Target, DNA polymerase III PolC-type from Isoptericola (possibly a single domain): MSGMPAAPIPGLSFTAIDVETANPQRASVCSIGVAKVRDGVVVDTLETLVQPPPGHEEFAYRNVQVHGITARDVVGAPTWDVVQPKIAELAGGDVLVAHNASFDRSVVTRANEAHGIVTPRTRWLCTRDAAKAFLTLAAYRLPVVSAALGIPAHDHHDAGADARQCALVLIELSRRLGPDGPMQVGQHVRVW

Starting design, a 63-residue minibinder: QFEEKYNKEEIEDLIEEWKEMEEEVEETGSKKAKEEFKYFKEYFGLKPDATLEDFKKKLKKLQ

Computed backbone of the complex, before any changes:
């Protein structure tokens, strides 16, 4: 049974987001990936490096150790004000999904502020919170949740890999909950 | 050198990030995990043996 294509899940439509930061300052976005999901199927992705805004350009040692992106890597990368409209267009009116969504929301909000962009009220769903509601695990980091759900380790090392992995977590959680899965995971949507 | 001010939600996220790093060190014992946690503490001006309570006190000053 493993290896069969996943069946569509009507009504499960969202955009998953993952951001990386140059340092603990929330505006210091240096990478973003998104995965658009329609009816339980990943239908589009976008991933890019980002040149962090002025005042937020320092690359802290720990952050570089975590994601491997250096100050040199972002030389010539687009700035957030170039990237943000492309993300917004791809996401449309979707619920935004992230593993620890308050973090990703904070980063996007502060990056917008740094560029004078108003952040609209947006629906978010945290896959860590959803996993806690439906699974009993020792830890709820994305790799642990993914493994518990039988989601294969990512085969590609690109900026959007964690966004796609986050999407697959929500898809599989919804699938395991049966025909009401989209409604049940939807109970974790918050507006910010 | 420059210290960022954090809102309440961001403080909560930083505390969760600390807990996750602490858990990873406990579970794996890896040098990489320990080094990452050490540099995270250093960014906030904390000593390697700083506790979560020390971090919370620091964060109140950054709020």
């Amino acid at each position: 049974m493993s290896g069969m294509p996943a069946a569509p899940i009507p009504g499960l439509s969202f955009t998953a987001i993952d951001v990386e930061t140059a340092n603990p300052q929330r505006a210091s976005v240096c990478s973003i990936g998104v995965a658009k999901v329609r009816d339980g199927v990943v239908v589009d992705t976008l991933e890019t490096l980002v040149q962090p805004p002025p005042g937020h350009e320092e690359f802290a040692y720990r952050n570089v150790q975590v994601h491997g992106i250096t100050a040199r890597d972002v030389v010539g990368a687009p700035t957030w004000d170039v990237v943000q409209p492309k993300i917004a267009e791809l996401a449309g009116g979707d619920v935004l999904v992230a593993h620890n969504a308050s973090f990703d929301r904070s980063v996007v909000t502060r990056a917008n502020e740094a560029h004078g962009i108003v952040t609209p009220r947006t629906r978010w769903l945290c896959t860590r919170d959803a996993a806690k509601a439906f699974l009993t695990l020792a830890a709820y980091r994305l790799p642990v949740v993914s493994a518990a759900l039988g989601i294969p380790a990512h085969d590609h090392h690109d900026a959007g890999a964690d966004a796609r992995q986050c999407a697959l977590v929500l898809i599989e959680l919804s699938r395991r909950l049966g025909p009401d899965g989209p409604m049940q995971v939807g109970q974790h949507v918050r507006v910010w | 050198q420059f210290e960022e001010k954090y809102n309440k939600e961001e403080i909560e996220d930083l505390i969760e990030e600390w807990k996750e790093m602490e858990e990873e060190v406990e579970e794996t014992g890896s040098k990489k995990a320990k080094e990452e946690f050490k540099y995270f503490k250093e960014y906030f001006g904390l000593k390697p043996d700083a506790t979560l309570e020390d971090f919370k006190k620091k964060l109140k000053k950054l709020q």

The site spans a target loop carrying P24, Q25 and R26 and helical surfaces carrying R62, S102, R105, S106 and R110. The binder meets it with an opening loop and two helices. All structures and binding effects here are computed, not measured. Each round modifies the baseline, the best design so far.

## Round 1: positions 4, 5 and 17

Replacing E to D at position 4, K to T at position 5 and E to S at position 17 leaves computed binding about level. Binder D4 keeps its contact with target Q25, adding a hydrogen bond to the R26 backbone and a salt bridge to R110. T5 preserves the backbone hydrogen bond to R110, and S17 grazes N100 and R128. Binder K32 now lies near the like-charged target R141, which may offset the gains. The starting design remains the baseline.

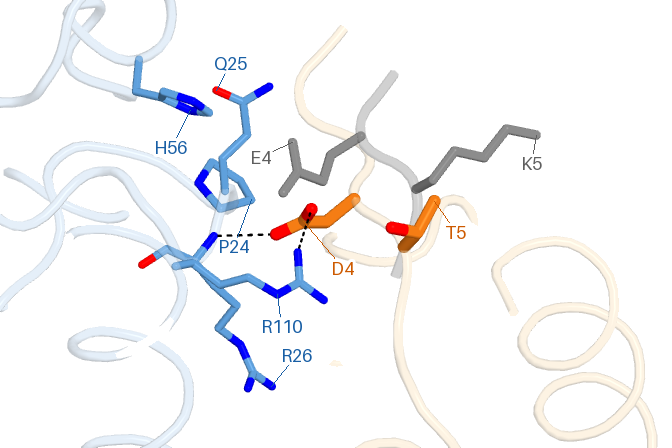
Binder E4 to D and K5 to T near target Q25, R26 and R110, with old side chains gray, new ones orange and target residues blue. Each close-up shows one of several predicted models, with close polar atoms joined by dashes; only those that persist from model to model count as bonds in the text.

## Round 2: position 6

Y to T at position 6 is predicted to weaken binding greatly. The loop tyrosine only brushes target R110, yet the variant cannot be placed reliably. That faint contact does not explain the loss, though the ring's bulk may support the loop. Y6 stays.

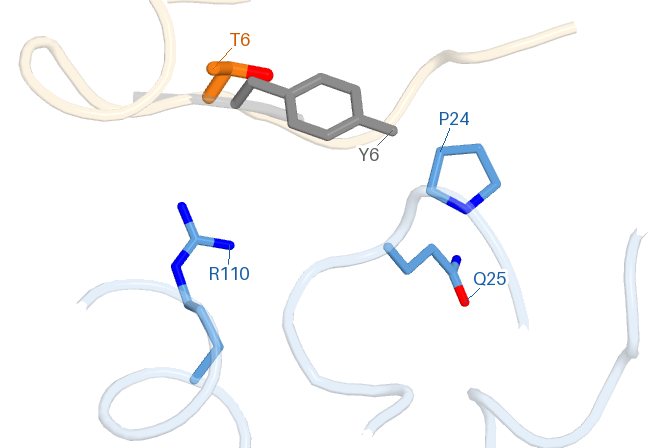
Binder Y6 to T, with target P24, Q25 and R110.

## Round 3: position 10

With E to N at position 10, computed binding goes down. From the first helix, E10 hydrogen-bonds to target S106 and forms a salt bridge with R110. Asparagine is shorter and neutral, so it probably cannot serve both partners. The variant's placement is uncertain, and it is dropped.

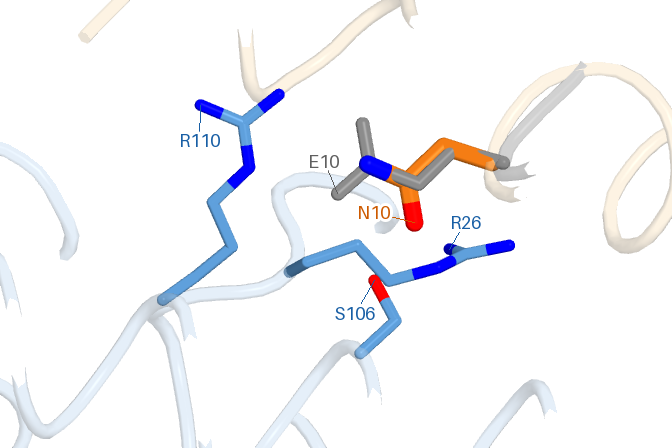
Binder E10 to N, overlaid on the earlier pose, with target R26, S106 and R110.

## Round 4: position 6

Y to F at position 6 outperforms the baseline in silico. Where tyrosine skimmed target R110, phenylalanine rests against P24 and Q25. Losing the hydroxyl plausibly lets the ring settle on the nonpolar face of the proline. Binder Y43 also gains contact with target N23, while binder D13 sits less snugly against S102. F6 enters the baseline.

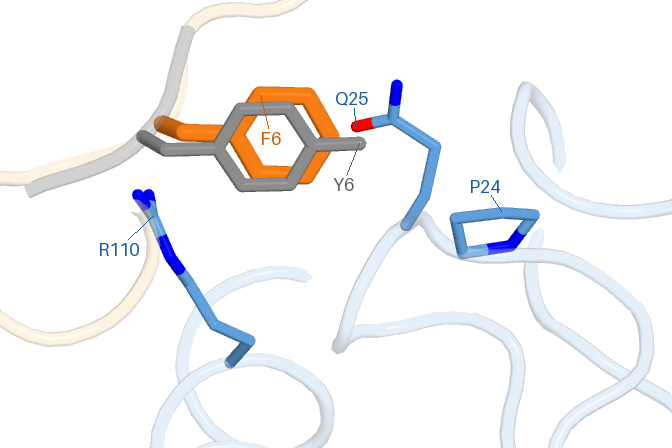
Binder Y6 to F, with target P24, Q25 and R110.

## Round 5: position 10

The predicted effect of E to I at position 10 is strongly negative. Here the glutamate lies against target R26 as well as bonding to S106 and R110. An isoleucine side chain can form neither a hydrogen bond nor a salt bridge, which likely explains why no dependable pose emerges. E10 is kept.

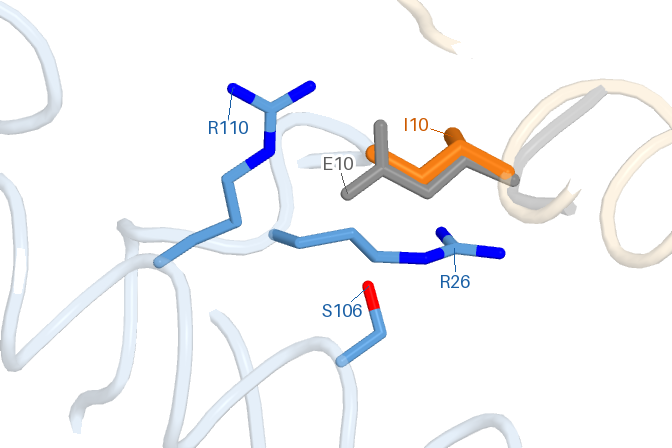
Binder E10 to I, overlaid on the earlier pose, with target R26, S106 and R110.

## Round 6: position 27

After E to K at position 27, the design is predicted to bind much more weakly. E27, in the first helix, just reaches target R141, whereas lysine makes no lasting contact. Binder E4 gains a hydrogen bond to the target R26 backbone, but F6 leaves P24 and E20 loses its salt bridge to R128. Charge reversal near an arginine may unsettle the wider interface. The replacement is discarded.

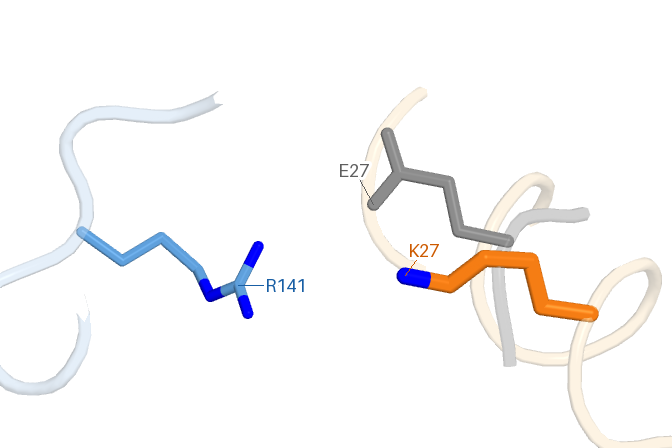
Binder E27 to K, with target R141.

## Round 7: position 9

E to I at position 9 underperforms by a wide margin in silico. E9, in the first helix, leans on target S102 and pairs with R105. The variant has no trustworthy placement, plausibly because isoleucine offers that arginine no countercharge. The baseline holds.

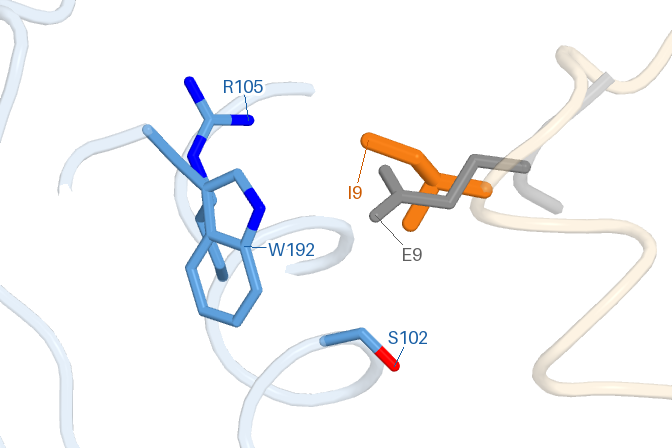
Binder E9 to I, with target S102, R105 and W192.

## Round 8: positions 5, 14 and 36

Together, K to M at position 5, L to G at position 14 and E to Y at position 36 send computed binding sharply down. In the baseline, the K5 backbone bonds to target R110, L14 lies against R26, and E36 in the second helix meets R62 and Q65. Glycine removes a side chain and tends to destabilize helices, but the pose is unresolved and no single replacement can be blamed. None is kept.

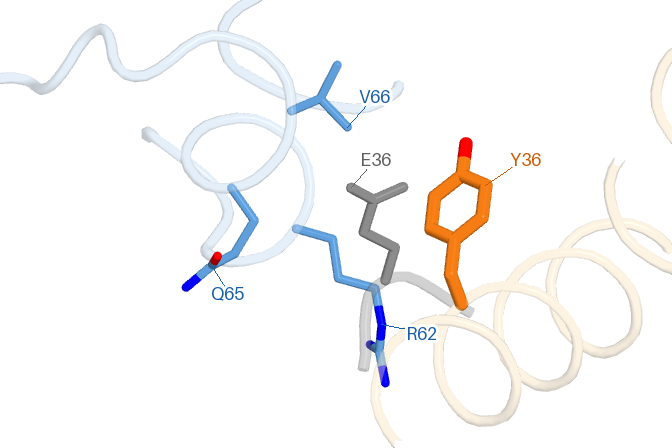
Binder E36 to Y, with target R62, Q65 and V66.

## Round 9: position 2

F to P at position 2 is predicted to strengthen binding. Phenylalanine has no stable partner, and proline only grazes target Q25, so contacts explain little. Proline restricts the backbone and may steady the opening loop. P2 is carried forward.

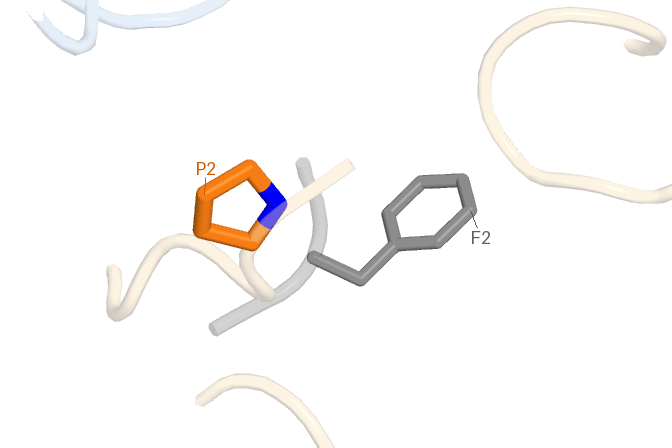
Binder F2 to P, with the old binder overlaid on the new pose and no target residue near enough to draw.

## Round 10: positions 7, 14 and 39

Combining N to E at position 7, L to D at position 14 and Y to S at position 39 has a large negative predicted effect. N7 hardly reaches target R110, but L14 covers R26, and Y39 in the second helix nestles against Y61, R62 and Q65. Shrinking these two side chains probably removes useful packing, although the uncertain pose leaves their shares unknown. The baseline is unchanged.

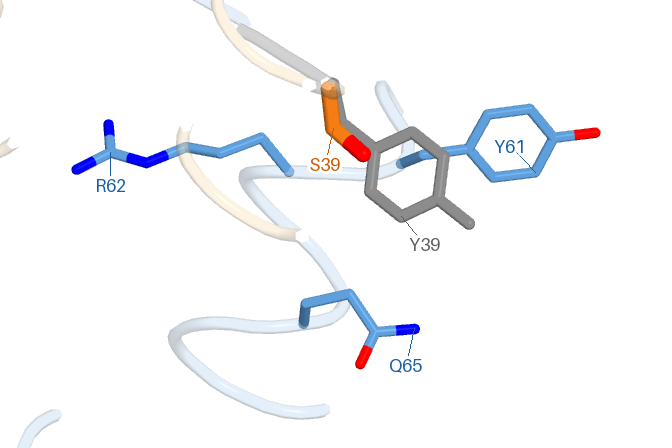
Binder Y39 to S, overlaid on the earlier pose, with target Y61, R62 and Q65.

## Round 11: position 10

E to I at position 10, now alongside P2, is again predicted to bind far more weakly. Isoleucine still touches target R26 and S106, but the hydrogen bond to S106 and the salt bridge to R110 are gone. Binder F6 and L14 also lose hold of P24 and R26, respectively. Filling the space seems insufficient without the carboxylate, and E10 remains.

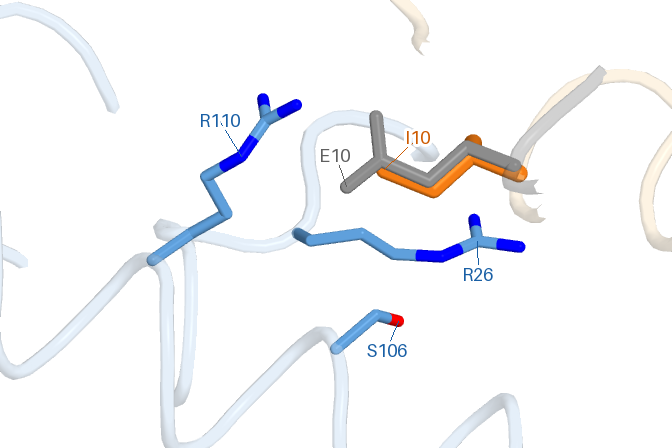
Binder E10 to I, with target R26, S106 and R110.

## Round 12: position 13

D to E at position 13 makes computed binding fall steeply. Aspartate, in the first helix, hydrogen-bonds to target S102. The longer glutamate instead bonds to S106 and forms a salt bridge with R26, as does binder E17. Meanwhile binder E10 loses its hydrogen bond to S106, F6 leaves P24, and L14 leaves R26. The new pairings appear to displace more valuable ones, so D13 stays.

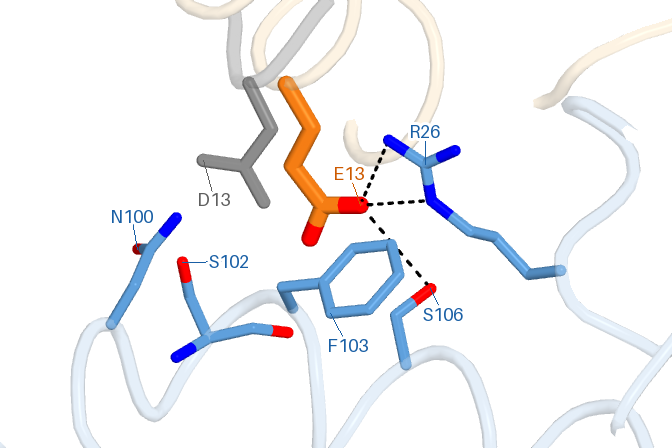
Binder D13 to E, with target R26, S102 and S106.

## Round 13: positions 39, 40 and 43

The set of Y to E at position 39, F to Y at position 40 and Y to H at position 43 greatly underperforms in silico. The original rings form a face of the second helix: Y39 meets target Y61, R62 and Q65, F40 meets R62, and Y43 meets N23, P24 and A60. Making this face more polar may spoil its packing, but the variant's orientation is unclear and the effects are inseparable. The set is dropped.

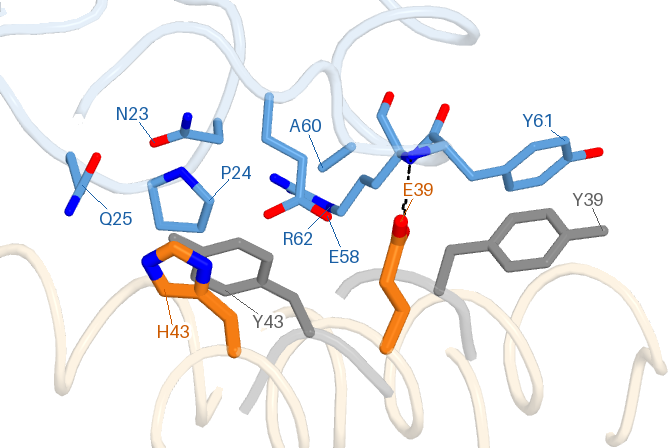
Binder Y43 to H and Y39 to E, with target N23, P24, A60, Y61 and R62.

## Round 14: positions 13, 16 and 40

D to L at position 13, E to A at position 16 and F to L at position 40 are jointly predicted to weaken binding severely. Leucine cannot reproduce the D13 hydrogen bond to target S102. The set also removes the glutamate that brushes R128 and the ring that lies against R62. Any of these could contribute, and the model finds no convincing placement. The baseline stands.

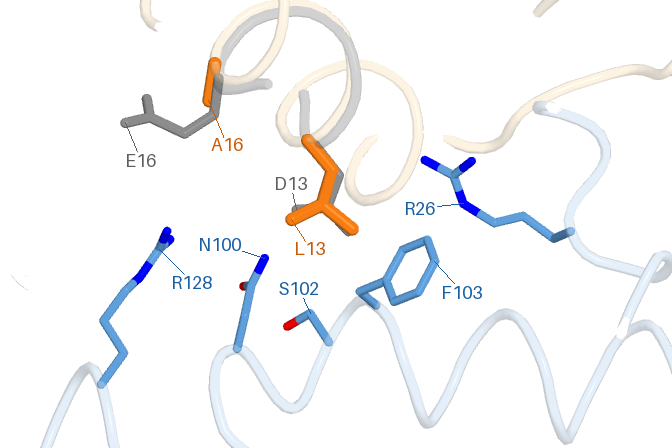
Binder D13 to L and E16 to A, with target R26, S102 and R128.

## Round 15: positions 14, 17 and 36

With L to W at position 14, E to Q at position 17 and E to Q at position 36, the predicted effect is negative. W14 keeps target R26 and reaches P24, while binder F6 loses P24, perhaps crowded out. Q17 gives up a salt bridge to R62, and Q36 stays against R62 but trades V66 for Q65. Added contacts elsewhere, including a salt bridge from binder D13 to R26, apparently do not compensate. These replacements are set aside.

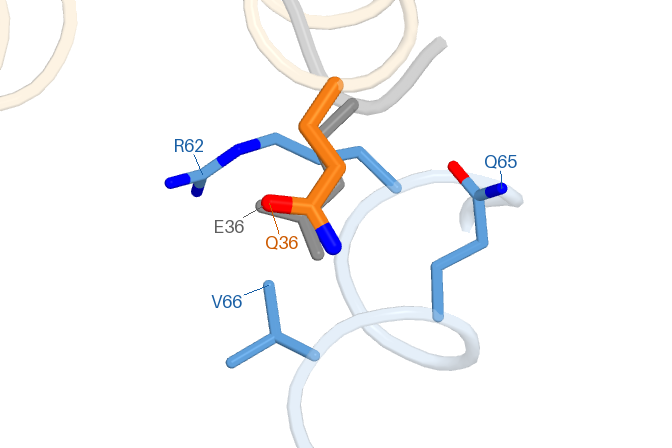
Binder E36 to Q, with target R62, Q65 and V66.

## Round 16: positions 4, 7 and 39

For E to D at position 4, N to S at position 7 and Y to E at position 39, computed binding goes far down. E4 contacts target Q25 and the R26 backbone, while N7 skims R110. Since D4 was tolerated in round 1's combination, losing the Y39 ring against Y61, R62 and Q65 is the likelier cause, though unproven. The pose is unreliable, and nothing is retained.

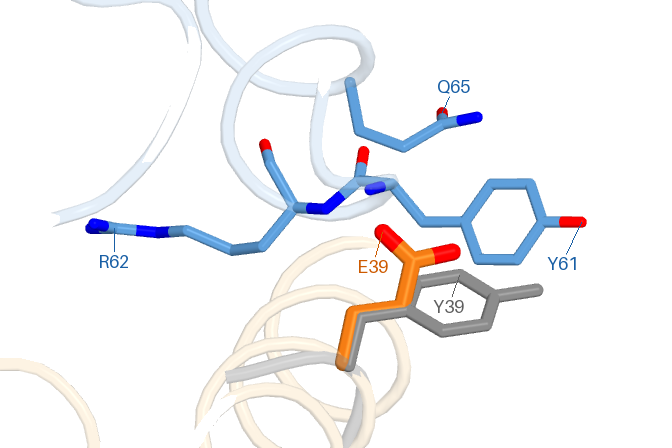
Binder Y39 to E, overlaid on the earlier pose, with target Y61, R62 and Q65.

## Round 17: positions 1, 4 and 32

A design with Q to Y at position 1, E to H at position 4 and K to Y at position 32 is predicted to bind more tightly. Position 1 trades contact with target E58 for light touches on Q25 and G55. H4 stays against Q25 but lacks the hydrogen bond to R26. Where K32 only grazed Q65, Y32 lies against it and forms hydrogen bonds involving each residue's backbone. Binder E36 gains a salt bridge to R62, and Y43 a hydrogen bond to Q25. A better-seated second helix could explain the gain, but no replacement is isolated. All three join the baseline.

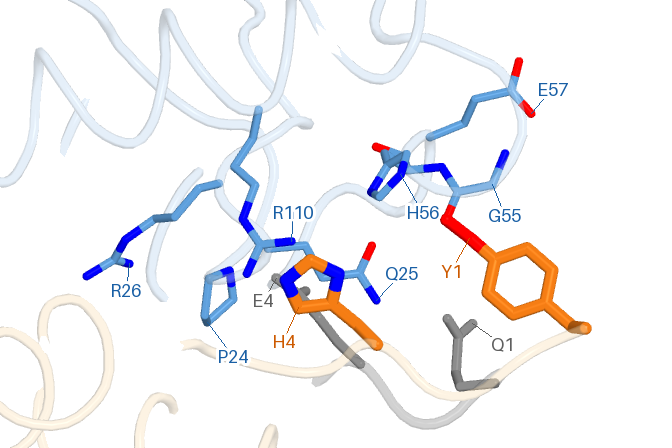
Binder E4 to H and Q1 to Y, with target Q25, R26 and G55.

## Round 18: position 9

E to Y at position 9 is predicted to weaken binding markedly. Tyrosine holds no steady contact, giving up both target S102 and the salt bridge to R105. The binder shifts, and its Y43 loses the hydrogen bond to Q25. As with isoleucine, the missing charge is a likely cause. E9 stays.

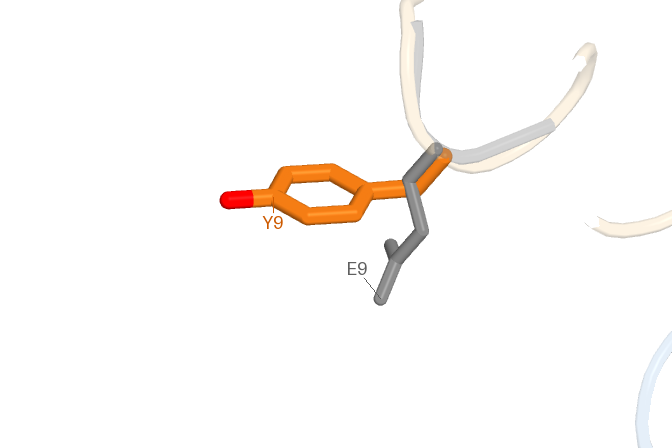
Binder E9 to Y, with the old binder overlaid on the new pose and no target residue near enough to draw.

## What the predictions favor

The best design comes from round 17 and differs from the start by Y1, P2, H4, F6 and Y32. It is predicted to bind far more tightly than the start, with a confidently modelled interface.

Final design: YPEHKFNKEEIEDLIEEWKEMEEEVEETGSKYAKEEFKYFKEYFGLKPDATLEDFKKKLKKLQ

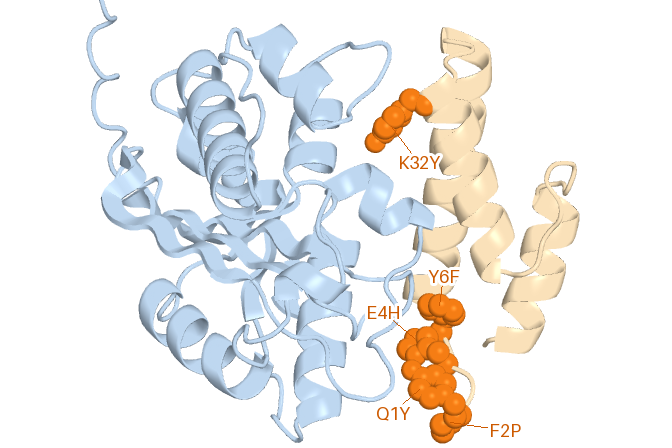
The final complex, with the target pale blue, the binder pale orange and the changed side chains as orange spheres.

Against this arginine-rich site, the predictions favor precisely placed acids on the binder's first helix. Single replacements support E9 for target R105, E10 for S106 and R110, the short D13 for S102, and E27 near R141. Binder E17, E36 and E20 add salt bridges, the first two to R62 and the last to R128.

Nonpolar and aromatic side chains supply the packing. Binder F6 suits target P24 and Q25, and P2 is favored nearby. Binder L14 covers R26; M21, Y39 and F40 gather around R62; Y43 and F44 meet P24; and Y32 engages Q65. These latter residues are supported only by modelled contacts or combined replacements.

The predictions argue against neutral residues at binder positions 9 and 10, a longer acid at 13, a positive charge at 27, a small side chain at 6 and, less certainly, losing L14 or the ring at 39. They also caution against adding a salt bridge at the expense of established contacts.